A minibinder against 6-carboxy-5,6,7,8-tetrahydropterin synthase, step by step

The surface covered by this binder ran from an exposed strand edge, across a hydrophobic patch and neighboring loops, to the side of a helix. It belonged to 6-carboxy-5,6,7,8-tetrahydropterin synthase from Actinomycetes. Every structure and change in binding described here was predicted by computer, and none was measured in the lab.

The target sequence was: MMIEIGGGPFVFSAAHAGLHEGEFEPLHGHTFSVTARLIGGLDEAGMVVDFHLVKDALAAVIAPLRRRTLMPTRPLGGSCWREDDQIFIECGLKRYSLPVQDVVLLPVVNTTTEAIAAYLLQQFLTRIDDDLRIERVELTLSEAPDTAATAAADVPSAEHSVAATSSCETGPRR

The 81-residue minibinder started as: MEVVVRNEEEMLAALDRLERENPTVKLSAEDRALILQLLDAMRGAEPGDFPIKGPDYILDITFIRRGKAVVVNFDVRPRPQ

In silico complex, binder last:
Amino acid sequence: MMIEIGGGPFVFSAAHAGLHEGEFEPLHGHTFSVTARLIGGLDEAGMVVDFHLVKDALAAVIAPLRRRTLMPTRPLGGSCWREDDQIFIECGLKRYSLPVQDVVLLPVVNTTTEAIAAYLLQQFLTRIDDDLRIERVELTLSEAPDTAATAAADVPSAEHSVAATSSCETGPRR
Amino acid sequence: MEVVVRNEEEMLAALDRLERENPTVKLSAEDRALILQLLDAMRGAEPGDFPIKGPDYILDITFIRRGKAVVVNFDVRPRPQ
């Protein structure tokens, strides 16, 4: 069974510059839209997961990126570092310097839609409850109406199966 | 200096120790916030390092994920003239 939470309030504007063949494209912005899909079994109440928990987790991973410039910590063929109150990033003939508070560093080599989606998925997974009956999570990041990337992960089933059996107490089994 | 940290509290304690053992290193509140952001970002990421350049030092911070913990290495070296 799958639930889907996204669109609506799950948007954020951010700036970035992608790397192509060792050169930065011009710095520019997008309004990104995020959708999470959670696949799992139903509990005795007929729920995969409480929507409020998913909405809170999704909002939490988006909030730090809102109205920031996204920079890769290890730009392919370039360098990124903190100096004084600035984050510096350079590759080829281009160098940017922005205030630290205006930058969000992503542990990636390039701020492609795919890489940002994978990052958001990993952050989202750290915020969902281990006790949930979730088998798989998909996270779609759209940078434009016609352009999106989806990252996905399977959730290990052994611990969830044990936890679900131990915590299934909404109805008497006797 | 190498430490194993599991959360923000342990990272902040490690940064306090770093400053005690390396008196030339002075981390601002903004430096500490950045390091905590990087720790959180690295929970599911590949190992990597990030340089912070102070007035007369360079601090290289390396993160290596080990399950639920992160091995963090701090390397302090002089800043070139």

Initially, the binder's second strand paired with the target's strand edge, binder P51 and K53 making backbone hydrogen bonds to target R82. The binder's second helix lay across target L105 and P107 and reached Q123 and R127. At each step, a script mutated the parent sequence, meaning the best binder so far, and only a variant predicted to be better replaced it.

Step 1 introduced L34W/D40Q/D49K/F50Y. Binder L34 had rested on target R82 and L105, while binder D40 had bonded with target Q123 and R127. Binder D49 had grazed target R74, and F50 had nestled among the target's T73, C80, W81, R82 and L105. The predicted verdict was that binding worsened. The pose shifted: W34 additionally reached target W81 and I87, but Q40, K49 and Y50 made only glancing contacts, and binder L38 and M42 lost their packing. These losses probably outweighed the larger tryptophan surface, though no single mutation could be blamed.

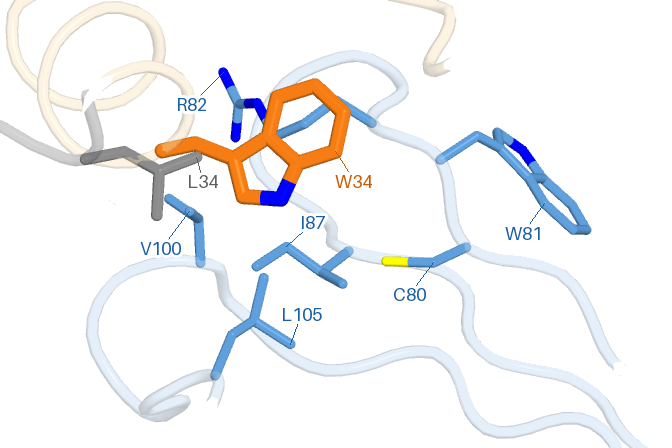
L34W is shown near target W81, R82, I87 and L105, with the old side chain gray, the new one orange and target residues blue. Here and below, any dashes link polar atoms that lie close in one sampled model; only those that persist from model to model count as bonds in the text.

Step 2 tried A45G in the loop after the binder's second helix, where alanine had leaned on target P107. The variant's modelled grip on the target tightened, and A45G was carried forward. Glycine only brushed P107, so added contact did not explain the gain. Its greater backbone freedom may have helped the adjoining helix and strand settle.

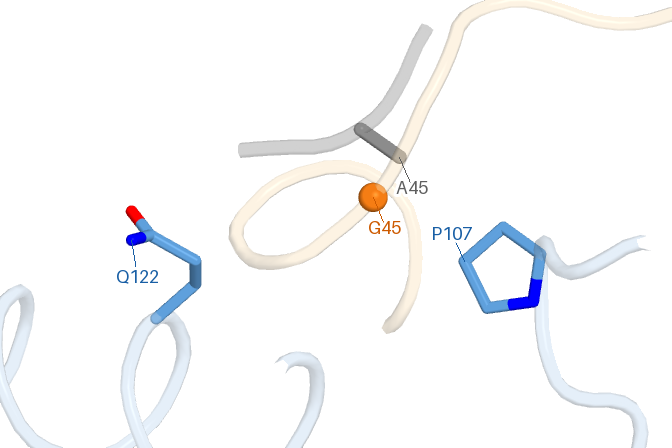
A45G is shown with target P107 and Q122.

Step 3 made P47E early in the binder's second strand, where proline had scarcely reached target R74. The direction of predicted binding was upward, and P47E joined the parent sequence. Glutamate lay against R74 and formed a salt bridge, a pairing of opposite charges that plausibly explained the gain. Binder D49 now also packed against R74, and binder R43 against target T126.

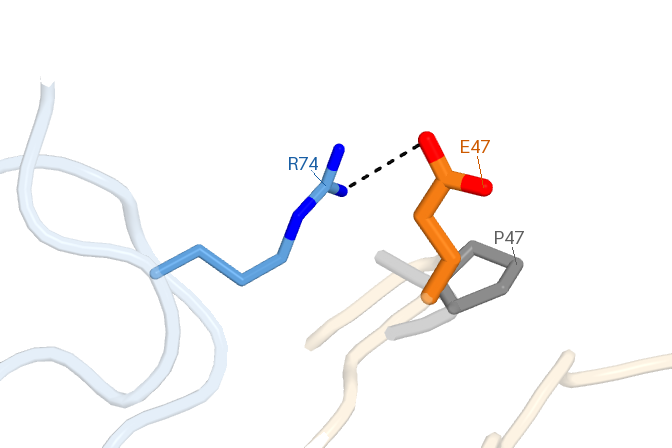
P47E is shown with target R74.

Step 4 combined L38Y/R43S/D49N/R79K. Binder L38 and R43 had rested on target L105 and T126 respectively, while binder D49 and R79 had formed salt bridges with target R74 and E83. By the computed verdict, binding worsened greatly. The variant could not be placed reliably, leaving its contacts unknown. Crowding by tyrosine and loss of the D49 charge were both possible causes.

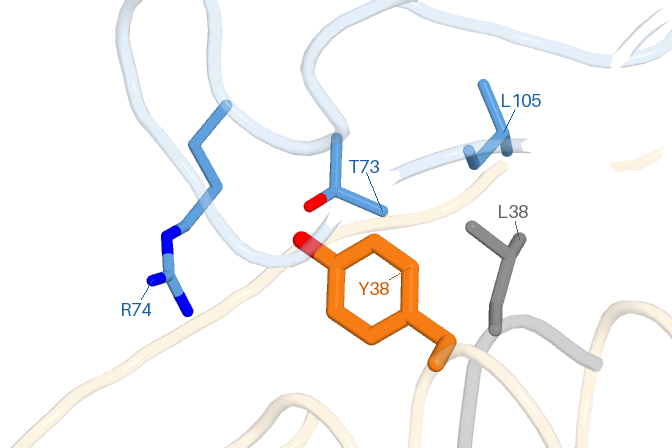
L38Y is shown with target T73, R74 and L105.

Step 5 tested D49T, at the binder strand aspartate that had lain against target R74 in a salt bridge. The predicted grip loosened sharply. Threonine found no lasting contact, and new packing of binder A41 on target P107 did not compensate. This isolated mutation suggested that a negative charge here mattered, since a neutral hydroxyl cannot replace a carboxylate in an ion pair.

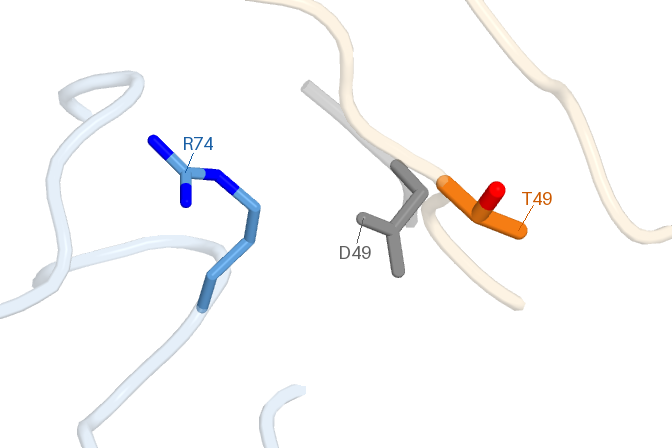
D49T is shown with target R74.

Step 6 introduced P51I, where the binder's proline had touched target W81 and shared a backbone hydrogen bond with target R82. In summary, predicted binding moved in neither direction, and the mutation was not kept. Isoleucine preserved those interactions, although binder F50 slipped off target T73. Either nonpolar side chain apparently served against the tryptophan ring.

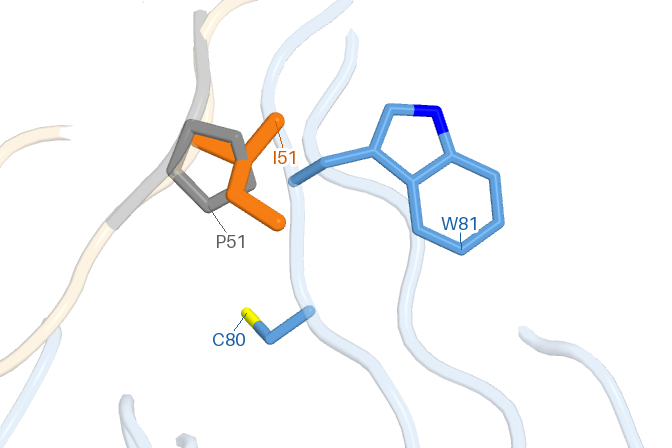
P51I is shown with target C80 and W81.

Step 7 made R43K in the binder's second helix, where arginine had rested on target T126. The verdict was that modelled binding held about steady, and the parent sequence stayed. Lysine still packed against T126, with its positive charge near that of target R127, and binder F50 again left target T73. The long hydrocarbon stem common to both residues probably supplied the packing.

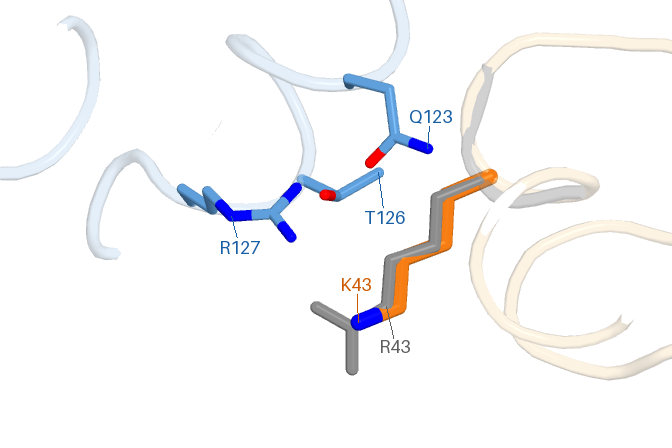
R43K is shown with target Q123, T126 and R127.

Step 8 tried A41Y, at a binder helix position that had lightly touched target L105, P107, Y119 and Q123. The computed grip became much looser. Tyrosine packed against L105, P107 and Y119, but binder M42 lost target P107 and binder E47 lost its salt bridge to target R74. The ring seemed to act as a wedge, gaining local contact at its neighbors' expense.

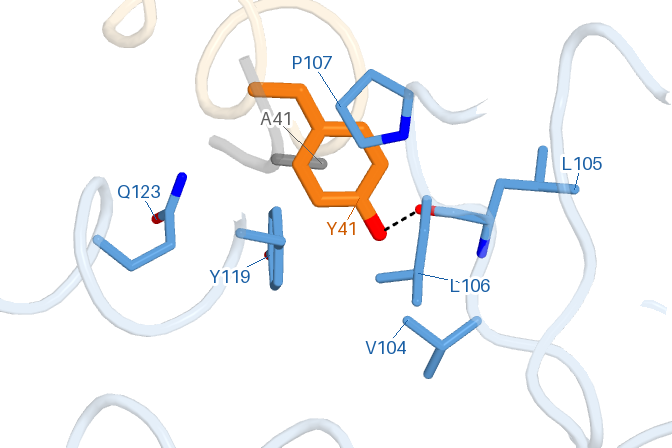
A41Y is shown with target L105, P107, Y119 and Q123.

Step 9 combined A41Y/R43H/G44M/D49S. Binder A41 and G44 had skimmed the target around P107, Y119 and Q123, while binder R43 had met target T126 and binder D49 had paired with target R74. Predicted binding went steeply downward. Y41 now met target T73, L106 and P107 and hydrogen-bonded to the L105 backbone, and M44 met target P107 and Q122. H43 and S49 had no stable partners. New links formed to target R74 and D84, but binder L38, D40 and M42 lost contacts. Added bulk may have displaced the helix, though its effect could not be separated from losing the D49 charge.

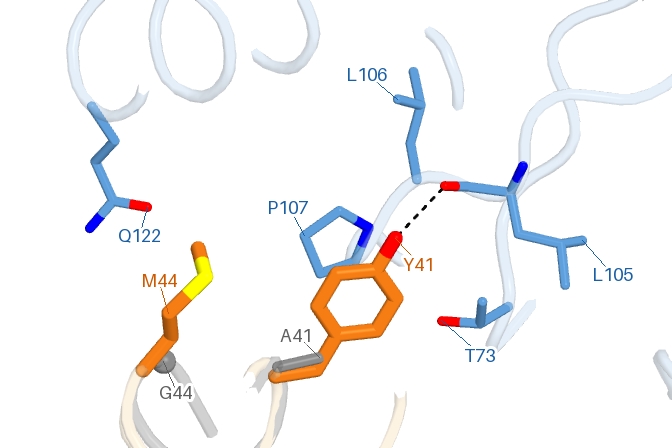
A41Y and G44M are shown with target T73, L105, L106, P107 and Q122, the old binder overlaid on the new pose.

Step 10 tested D31G, at a binder helix aspartate that had formed a salt bridge with target R82. The modelled verdict was weaker binding. Glycine hardly reached R82, although a salt bridge appeared between binder K68 and target D130. The missing charge was the likely cost, perhaps along with glycine's tendency to destabilize helices.

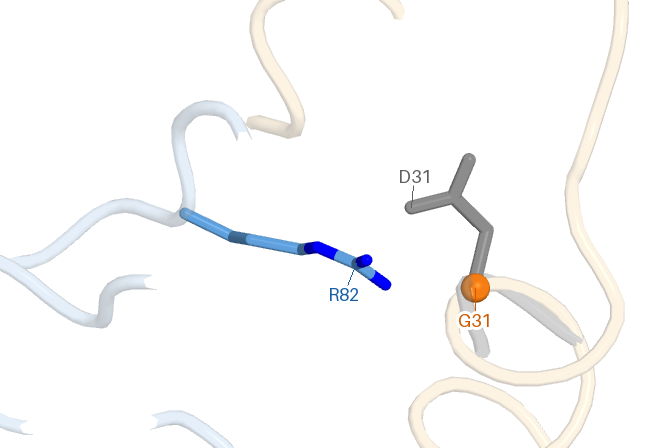
D31G is shown with target R82.

Step 11 introduced S28E/M42R/G44N/R79E. In the binder's loops, S28 had grazed target R82 and R79 had paired with target E83. In its helix, M42 had rested on target P107 and G44 had skimmed the surface nearby. The predicted grip loosened severely, and no trustworthy arrangement of the complex emerged. Repulsion between E79 and target E83, or crowding by N44, could have contributed, but neither was established.

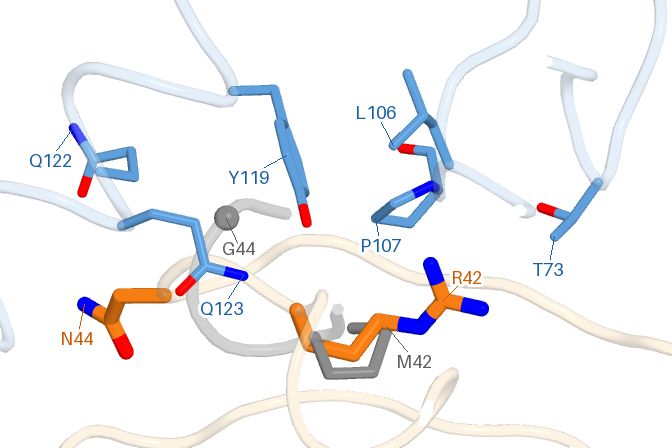
G44N and M42R are shown near target P107, Y119, Q122 and Q123, the variant overlaid on the earlier design's pose.

Step 12 made G44A, where the binder's helical glycine had lightly touched target P107, A118, Y119, Q122 and Q123. The direction of computed binding was sharply downward. Alanine packed against target Q122 and binder A41 against target P107, but at target R74, binder E47 lost its salt bridge and binder D49 its packing. Although alanine usually suits helices, even a methyl group appeared enough to move the binder at this close approach.

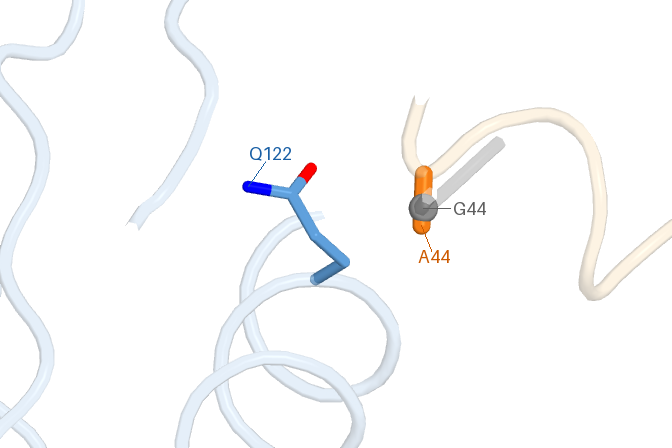
G44A is shown with target Q122, the old binder overlaid on the new pose.

Step 13 tried I52T in the binder's second strand, where isoleucine had lain against target R82. The verdict from the prediction was that binding worsened. Threonine only brushed R82, and binder F50 came away from target T73 and C80. Arginine has a nonpolar stem beneath its charged tip, which the larger, more hydrophobic isoleucine probably covered better.

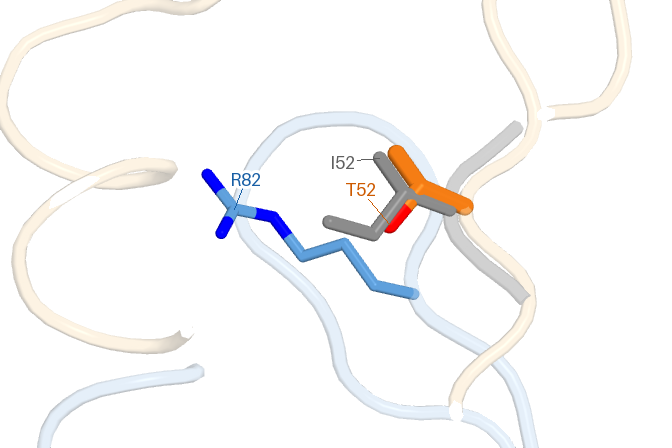
I52T is shown with target R82.

Step 14 combined R43E/E47S/D49G/R79T. Binder R43 had touched target T126, binder E47 and D49 had paired with target R74, and binder R79 with target E83. The expected grip slackened greatly, and the binder's placement was too uncertain for contacts to be read. Removing the charged partners of R74 and E83 was a plausible cause, consistent with D49T.

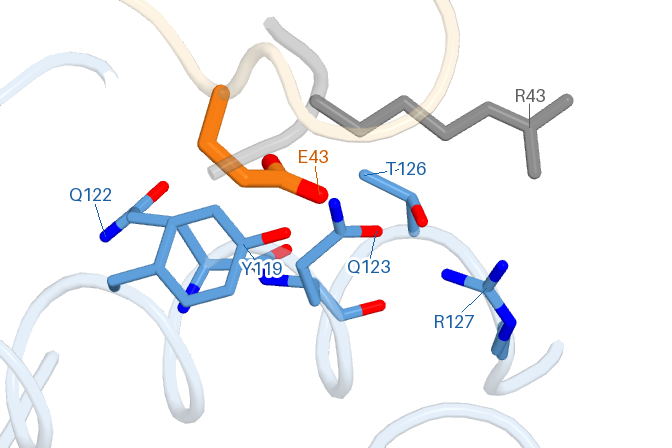
R43E is shown near target Q123, T126 and R127, the variant overlaid on the earlier design's pose.

Step 15 introduced D40E/G48A/D49E/P51I. Binder D40 had made a backbone hydrogen bond to target Q123 and a salt bridge with target R127. Along the binder's strand, G48 had grazed target T73 and R74, D49 had paired with R74, and P51 had met target W81 and R82. Predicted binding moved upward, and all four mutations entered the parent sequence. E40, E49 and I51 preserved their predecessors' interactions, while A48 packed against target T73 and P107. Binder E30 gained a salt bridge to target R82, binder D31 packed against that arginine, and binder A41 settled on target Y119, although binder M42 and F50 lost some packing. Retaining the charges while filling a small gap may have helped, but no mutation could be credited individually, and P51I alone had been neutral.

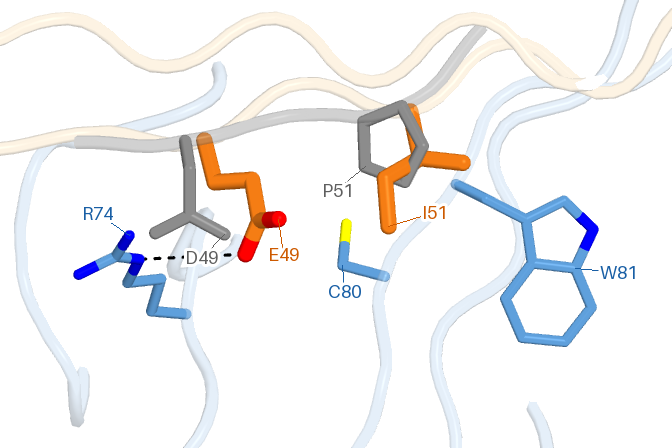
P51I and D49E are shown with target R74, C80 and W81.

Step 16 made E40S/M42R/R43N/I52R. Binder E40 had bonded with target Q123 and R127, and binder M42 had brushed target P107. Binder R43 and I52 had rested on target T126 and R82 respectively. The computed verdict was far weaker binding. S40 only grazed Q123, R42 met target Q122, N43 packed against P107 and bonded to its backbone, and binder A48 left target T73. R52 still lay against R82, bringing positive charges together. That repulsion and the lost R127 salt bridge were likely contributors.

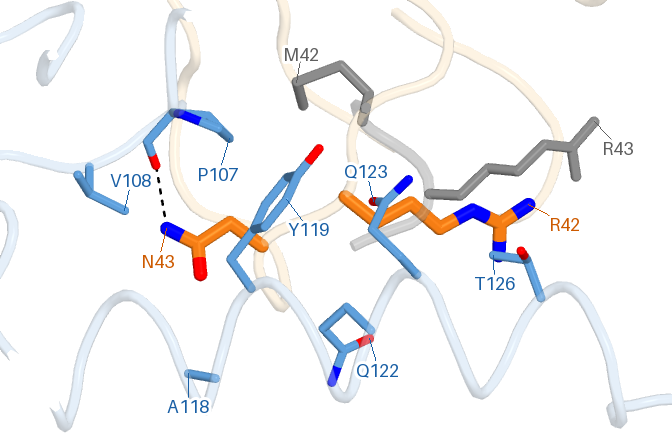
R43N and M42R are shown near target P107, Q122 and T126, the old binder overlaid on the new pose.

Step 17 tested K53I, where the binder's strand lysine had packed against target W81 and E83 and bonded to the backbone of target R82. The modelled grip loosened. Isoleucine retained all those contacts, so the local picture did not explain the result. Farther away, binder E30 lost its salt bridge to R82 and binder D31 its packing there. Losing a positive charge near E83 may also have mattered.

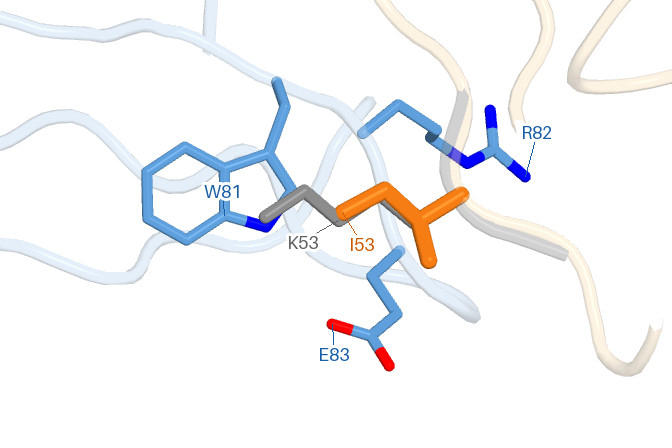
K53I is shown with target W81, R82 and E83.

Step 18 tried A41W, where the binder's helical alanine had sat against target Y119. In summary, predicted binding went far downward. Tryptophan reached target L65, L106, Y119 and Q123, and binder F50 gained target W81, but binder A48 lost target T73. As with tyrosine, a large ring here probably disturbed the seating of the binder despite touching more of the target.

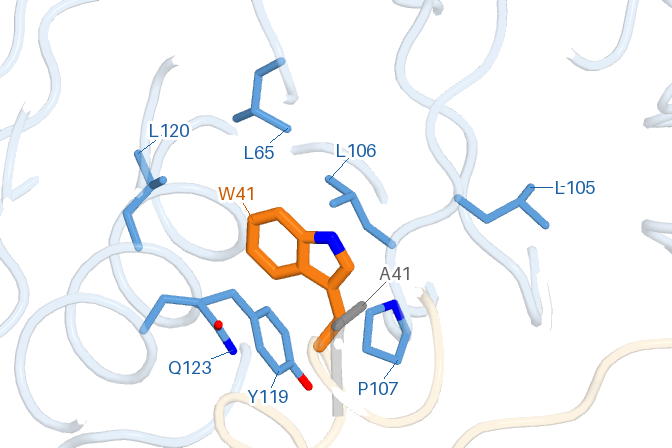
A41W is shown near target L65, L106, Y119 and Q123.

The best design overall came from step 15 and carried D40E/A45G/P47E/G48A/D49E/P51I. Its predicted binding was far better than that of the starting design, and its interface was modelled with confidence.

Its sequence was: MEVVVRNEEEMLAALDRLERENPTVKLSAEDRALILQLLEAMRGGEEAEFIIKGPDYILDITFIRRGKAVVVNFDVRPRPQ

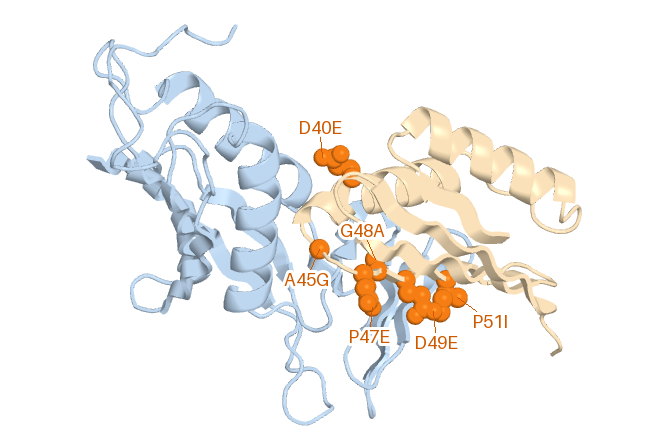
The final complex is shown with the target pale blue, the binder pale orange and the side chains that differ from the start as orange spheres.

The predictions favored a binder that met this target's arginines with acidic side chains: binder positions 47 and 49 at target R74, 30 and 31 at target R82, and 40 at target R127. Single mutations supported this at 31, 47 and 49, whereas the case for 30 and 40 rested on contacts or combined mutations. Binder R79 supplied the opposite charge for target E83, but was never tested alone.

They also favored a binder strand paired with the backbone of target R82, with proline or isoleucine at 51, hydrophobic isoleucine at 52 and lysine rather than isoleucine at 53. In the final model, binder L34, L38, A48 and F50 provided nonpolar packing across target T73, R82, V100, L105 and P107, and binder Q37 bonded to the L105 backbone. Binder position 43 accepted arginine or lysine against target T126.

Near target P107 and Y119, the predictions favored small binder residues: alanine at 41 and glycine at 44 and 45. They disfavored large aromatic rings at 41, even a methyl group at 44, a polar residue at 52, and removal of the acids at 31 or 49.